# Side-chain requirements of a minibinder against an N-acetylmuramoyl-L-alanine amidase

The target was an N-acetylmuramoyl-L-alanine amidase from Bacillota, or possibly one domain of it. Enzymes of this class cleave bacterial cell-wall peptidoglycan.

Target sequence: MLIEKKLIRYNYMKRQGQARPRYIVVHDTGNPNVGADAIAHYRYFNGGNRQASAHYFVDDKRIVETVETANASWHCGDGHGRYGITNSNSIGVEICINRDGNYESALENARKIVRFLMDFYNIPLDRVVRHFDASHKICPRSMSDNNWKKWWEFKASL

Starting design, a 92-residue minibinder: MIDLDRKLSRFRLLFRALRAAAGGDEAEAERLYRQLLREGADEEMLRQIFRFMRRRGRERGRILDEQEVKAEFNRFKEEYGAERAIRRWLEA

Predicted structure:
Amino acid sequence: MLIEKKLIRYNYMKRQGQARPRYIVVHDTGNPNVGADAIAHYRYFNGGNRQASAHYFVDDKRIVETVETANASWHCGDGHGRYGITNSNSIGVEICINRDGNYESALENARKIVRFLMDFYNIPLDRVVRHFDASHKICPRSMSDNNWKKWWEFKASL
Amino acid sequence: MIDLDRKLSRFRLLFRALRAAAGGDEAEAERLYRQLLREGADEEMLRQIFRFMRRRGRERGRILDEQEVKAEFNRFKEEYGAERAIRRWLEA
Repeated sequence: MLIEKKLIRYNYMKRQGQARPRYIVVHDTGNPNVGADAIAHYRYFNGGNRQASAHYFVDDKRIVETVETANASWHCGDGHGRYGITNSNSIGVEICINRDGNYESALENARKIVRFLMDFYNIPLDRVVRHFDASHKICPRSMSDNNWKKWWEFKASL
Repeated sequence: MIDLDRKLSRFRLLFRALRAAAGGDEAEAERLYRQLLREGADEEMLRQIFRFMRRRGRERGRILDEQEVKAEFNRFKEEYGAERAIRRWLEA
């Protein structure tokens, strides 16, 4: 399995207050359209000011790093730090949900990159969280049914 | 293009080496140091982190478990500003 480093020129910043990665925040892209894969999201966020981004976009075929993890991406600012999780102290991982992709394969690729990040940054399992935990937005929506059953399964398999 | 399996293998090799250095197993530490050089790791960075881990191991007076080695690795990265250099090597 390959990681593709495709760094965006917009939509990221230095981590504030000498913050370091302490959380991994899992999202889905919310875009089920055919072709809305990891590379499509790179192109979108590299195409101008979107006021949003993530460190990784993950589909069934690849993992795309779009923001270096030394920097902050703009993936959970809607929480305003209310729950202790910020863009500056976290890493954002976005799971693509495009109709032409295999969702379960995308989840497996997401588990692989999350496991690496947990080890590299010494982030414990209880700090692998949903966007929901950062802001109460229903995200990743694709895991939210049945009281987040798929989320707890995803987390248990890490 | 970065091979995640190679990246993970290099990371595991590094952690085995750091555990050996911290544990005072000098023969194993030297063997793995040479292997890390063959994997393209920066020698100055290796000297710094091995020196750090040896010191931490002596201060603790016991063998570090995996979580303790991860914690000391994190501390090294923070104190020496080494995150980007280590990422570059893992991804090379």

The site on the target comprised a helix bearing Phe116, Asp119, Phe120 and Tyr121, the N-terminal strand, and neighbouring residues including Arg20, Glu65 and Glu68. All structures and changes in binding described here were computational predictions rather than experimental observations. Each design was compared with its parent, the best design up to that point.

## The polar rim and the scaffold behind it

Binder Lys70, in helix 4, formed a salt bridge with target Asp119. With Lys70→Tyr, predicted binding deteriorated relative to the parent. No reliable bound arrangement emerged, but a neutral tyrosine could not have supplied the charge pairing, which may explain the loss.

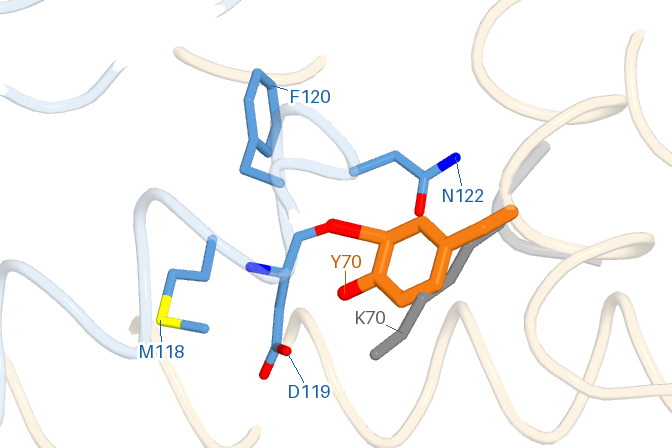
Binder Lys70→Tyr, with the old side chain in gray, the new one in orange, and target Met118, Asp119, Phe120 and Asn122 in blue. In every panel, a dashed line is a polar contact in that particular model; the discussion ignores those that don't recur across predictions.

In helix 5, binder Glu83 lay against target Phe120 and Tyr121 and hydrogen-bonded to the latter. After Glu83→Ile, the binder was predicted to hold the target far more loosely than the parent did. Its placement became uncertain, plausibly because a branched hydrocarbon offered Tyr121 no polar partner.

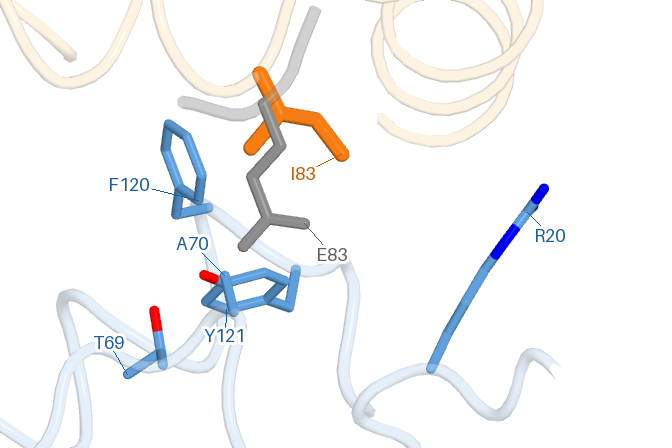
Binder Glu83→Ile beside target Arg20, Phe120 and Tyr121.

Binder Phe15, in helix 1, made no lasting contact with the target. The sequence containing Phe15→Met bound more tightly in the prediction and became the parent. Met15 also stayed off the interface, although binder Arg84 gained a salt bridge with target Glu68. The flexible methionine may have adjusted the binder's own packing, but no direct contact explained the gain.

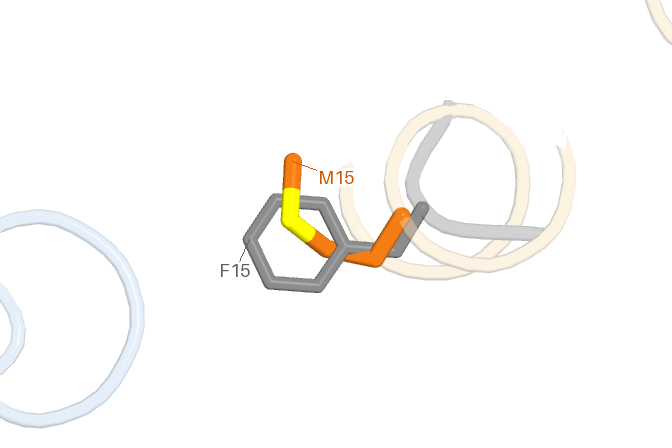
Binder Phe15→Met, with no target residue near enough to be drawn.

Glu83→Gln replaced the binder carboxylate beside target Phe120 and Tyr121 with an amide. With this mutation, recognition of the target was expected to deteriorate sharply. The complex could not be modelled with confidence. Since glutamine is nearly the same size as glutamate, the carboxylate's charge or hydrogen-bonding pattern seemed to matter.

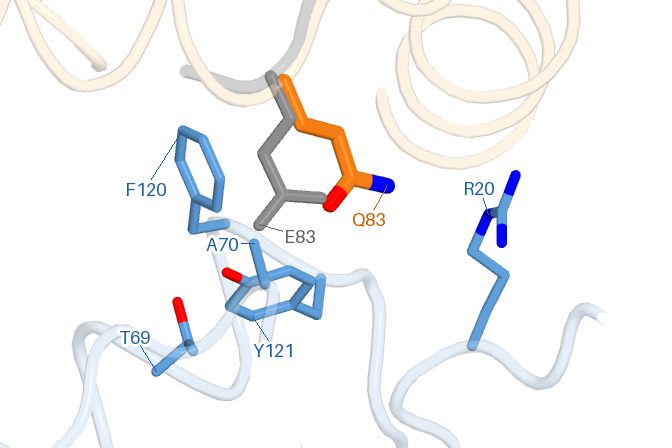
Binder Glu83→Gln with target Arg20, Phe120 and Tyr121.

Binder Asn74, in helix 4, rested on target Tyr121 and hydrogen-bonded to its backbone. Introducing Asn74→Trp gave much looser computed binding. Tryptophan touched target Tyr121 and Asn122 without that bond. Elsewhere, binder Glu78 lost its salt bridge with target Arg22, and binder Asp5 gained a hydrogen bond to the backbone of target Met1. The bulky indole may have disturbed the seating of helix 4.

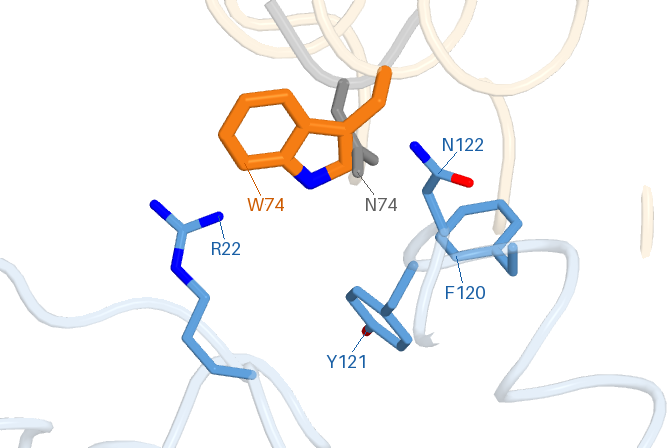
Binder Asn74→Trp near target Arg22, Tyr121 and Asn122.

Glu83→Asp shortened the binder's acidic contact with target Phe120 and Tyr121 by one methylene group. According to the prediction, this left the binder attached less tightly. Asp83 formed a salt bridge with target Arg20 but gave up both aromatic residues, and binder Phe73 also lost contact with Phe120. Negative charge was apparently insufficient without glutamate's reach.

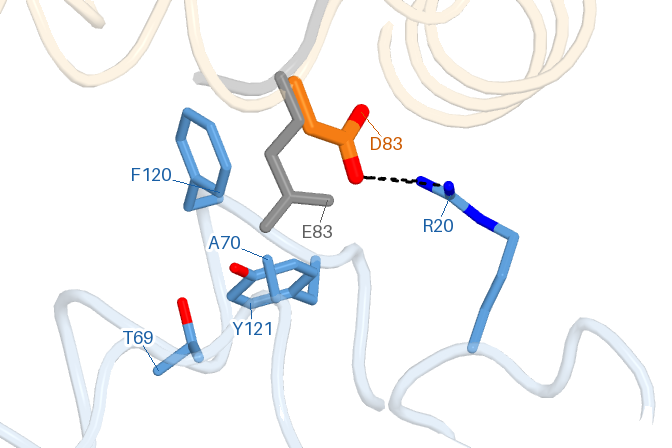
Binder Glu83→Asp alongside target Arg20, Phe120 and Tyr121.

Glu83→Trp put a large aromatic group where the binder's glutamate had met target Phe120 and Tyr121. Relative to the parent, modelled binding declined. Trp83 found no stable partner, and contacts shifted elsewhere: binder Leu4, Phe11 and Phe73 parted from target Lys112, Asp119 and Phe120, respectively, while binder Met1, Asp5 and Leu8 gained contacts. The binder seemed to have settled into a different, less favourable position.

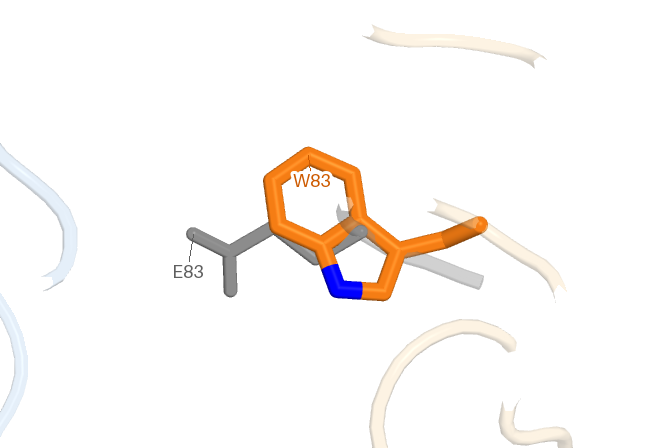
Binder Glu83→Trp, with the old binder laid onto the new pose and no target residue near enough to be drawn.

## The aromatic patch and its borders

Binder Phe11, in helix 1, sat against target Asp119 and Phe120. After Phe11→Met, the binder's predicted hold was looser than the parent's. Methionine reached the same residues, although binder Glu78 lost its salt bridge with target Arg22. A flexible chain probably covered this surface less well than a flat ring.

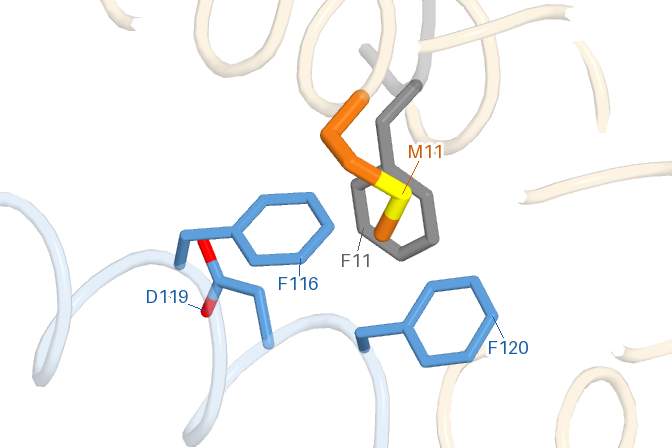
Binder Phe11→Met facing target Phe116, Asp119 and Phe120.

Binder Arg87, in helix 5, formed a salt bridge with target Glu65, hydrogen-bonded to Thr69 and leaned on Phe120, while lying near the target's positively charged Lys5. The sequence containing Arg87→Leu was predicted to bind far more tightly and became the parent, retaining Met15. Leucine kept only the Phe120 contact, while binder Asp5 and Arg84 gained hydrogen bonds to the target's Met1 backbone and Asn71, respectively. A nonpolar neighbour for the ring, together with relief from charge repulsion, probably outweighed the lost polar bonds, whose benefit is often offset by the cost of shedding water.

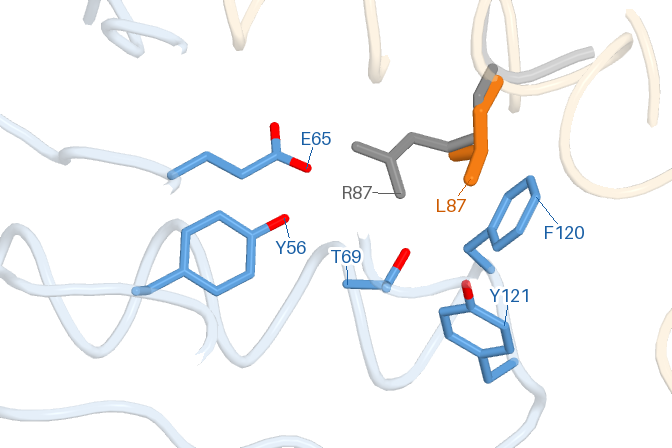
Binder Arg87→Leu among target Glu65, Thr69, Phe120 and Tyr121.

Asn74→Gln lengthened the binder amide that hydrogen-bonded to the backbone of target Tyr121. Recognition was expected to continue essentially unaltered, and the parent was kept. Gln74 only grazed target Phe120 and Tyr121, suggesting that the hydrogen bond itself was dispensable.

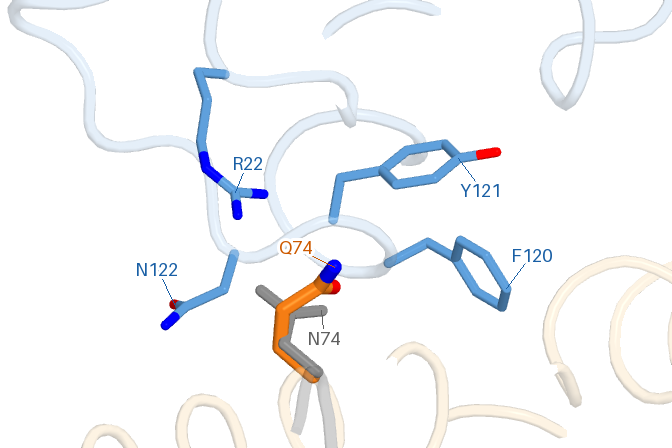
Binder Asn74→Gln near target Phe120, Tyr121 and Asn122.

Binder Glu91, in helix 5, formed a salt bridge with target Lys5 but lay near the like charge of target Glu65. Introducing Glu91→Ser produced looser predicted binding. Serine made no persistent contact, and binder Ile2 and Asp3 lost packing against the target's N-terminal strand. New contacts from binder Lys7 to target Ile3 and from binder Arg88 to target Glu68 did not compensate. The pairing with Lys5 may have helped secure this edge of the interface.

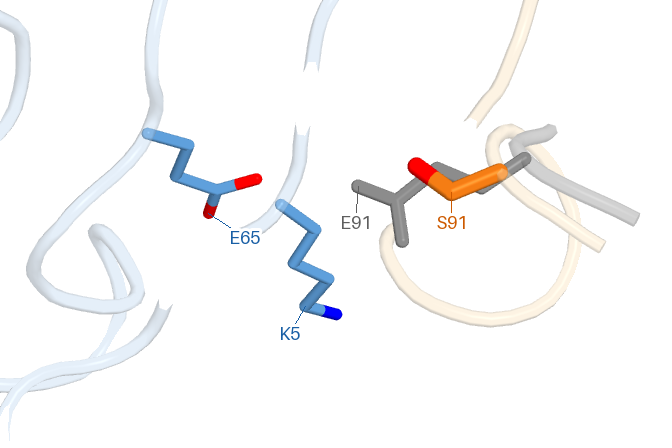
Binder Glu91→Ser with target Lys5 and Glu65.

Asn74→Pro exchanged the binder's hydrogen-bonding partner for the target Tyr121 backbone for a cyclic residue. As modelled, this left the binder far less tightly bound. Pro74 merely brushed target Arg20, Tyr121 and Asn122. Binder Arg84 lost its bond to target Asn71, while binder Arg12 paired with target Asp119. Because glutamine had given up the Tyr121 bond without evident cost, distortion of helix 4 by proline was the likelier cause.

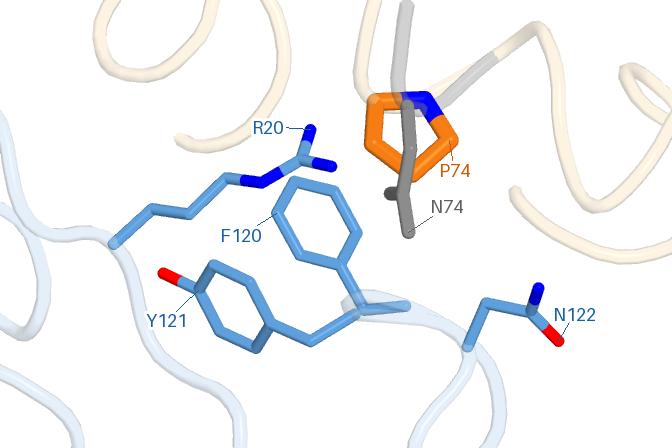
Binder Asn74→Pro beside target Arg20, Tyr121 and Asn122.

Phe11→Thr placed a small polar residue where the binder's ring had covered target Asp119 and Phe120. Computed binding weakened relative to the parent. Threonine still touched both, binder Leu8 and Arg12 gained contacts with Asp119, and binder Glu83 paired with target Arg20. As with methionine, reaching the same neighbours apparently did not replace the broad aromatic surface.

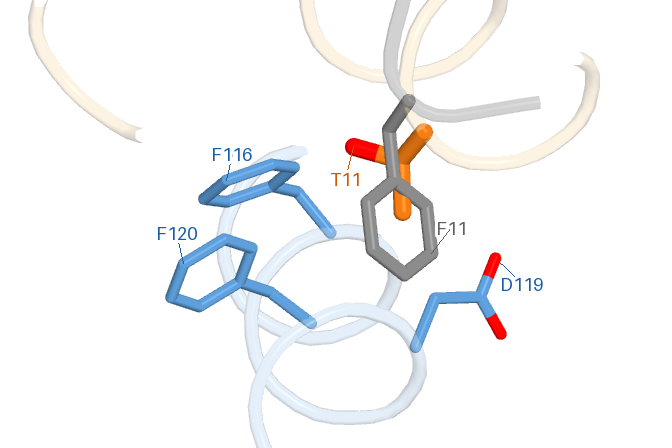
Binder Phe11→Thr facing target Phe116, Asp119 and Phe120.

Binder Leu90, in helix 5, nestled against target Phe116 and Phe120. After Leu90→Tyr, the binder was predicted to grip the target much more loosely. No dependable structure was obtained, but a larger, hydroxyl-bearing ring may not have fitted this nonpolar space.

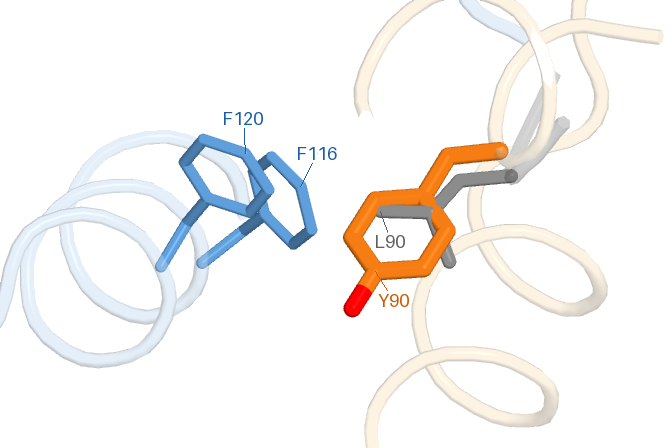
Binder Leu90→Tyr with target Phe116 and Phe120.

In the parent, binder Glu83 touched target Ala70, Phe120 and Tyr121 and still hydrogen-bonded to the tyrosine. The sequence containing Glu83→Lys bound far more loosely in the prediction. Its binding geometry was unresolved. Lysine presumably forfeited the carboxylate's interactions and brought a positive charge near target Arg20.

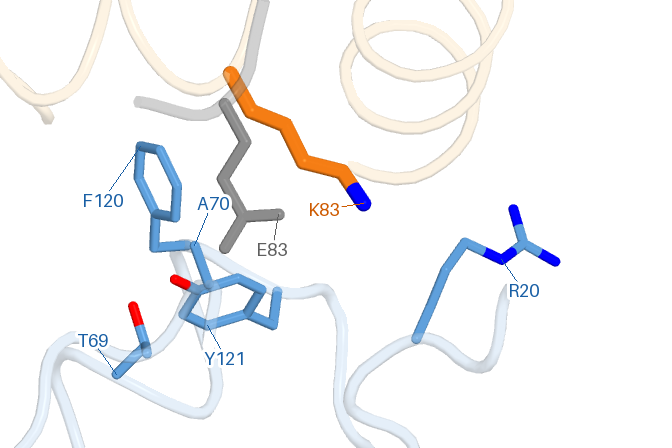
Binder Glu83→Lys among target Arg20, Ala70, Phe120 and Tyr121.

Binder Lys7, in helix 1, lay along target Phe116. With Lys7→Met, recognition was expected to improve, and the mutation was retained. Methionine preserved the Phe116 contact, and binder Glu83 gained a salt bridge with target Arg20. An uncharged chain of similar length probably suited the aromatic surface better.

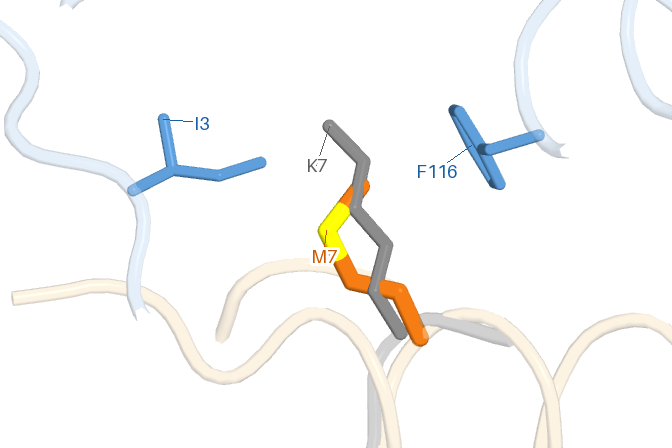
Binder Lys7→Met next to target Ile3 and Phe116.

## The interface as a whole

The best design combined Lys7→Met, Phe15→Met and Arg87→Leu. It was predicted to bind far better than the starting design, with a confidently modelled interface.

Final sequence: MIDLDRMLSRFRLLMRALRAAAGGDEAEAERLYRQLLREGADEEMLRQIFRFMRRRGRERGRILDEQEVKAEFNRFKEEYGAERAILRWLEA

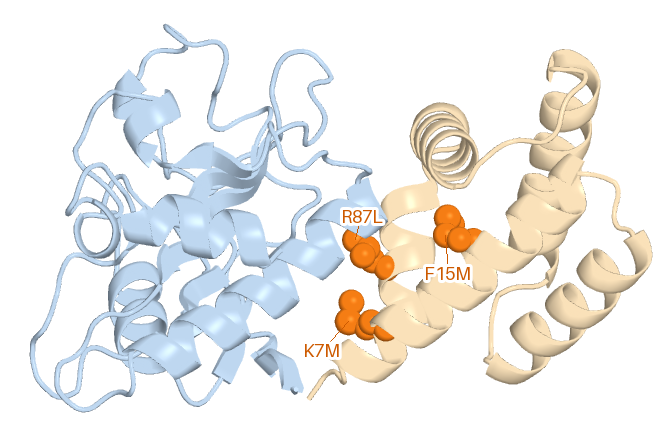
The final complex, with the target in pale blue, the binder in pale orange, and binder Met7, Met15 and Leu87 as orange spheres.

The predictions favoured well-fitted nonpolar side chains over target Phe116 and Phe120: on the binder, methionine at position 7, phenylalanine at 11, and leucine at 87 and 90. Binder Leu4, Leu8, Phe73 and Ile86 completed this cover, and the binder's N-terminus made backbone hydrogen bonds with target Met1 and Ile3, although those positions were not varied. Methionine was also preferred at binder position 15, apparently for indirect reasons.

At the rim, the predictions favoured keeping binder Glu83 against target Tyr121 and Arg20, binder Lys70 against target Asp119, and binder Glu91 against target Lys5. Binder position 74 accepted either asparagine or glutamine. The changes to avoid, on this computed evidence, were every tested replacement of Glu83, loss of the charged partners at 70 and 91, smaller nonaromatic residues at 11, tyrosine at 90, and tryptophan or proline at 74.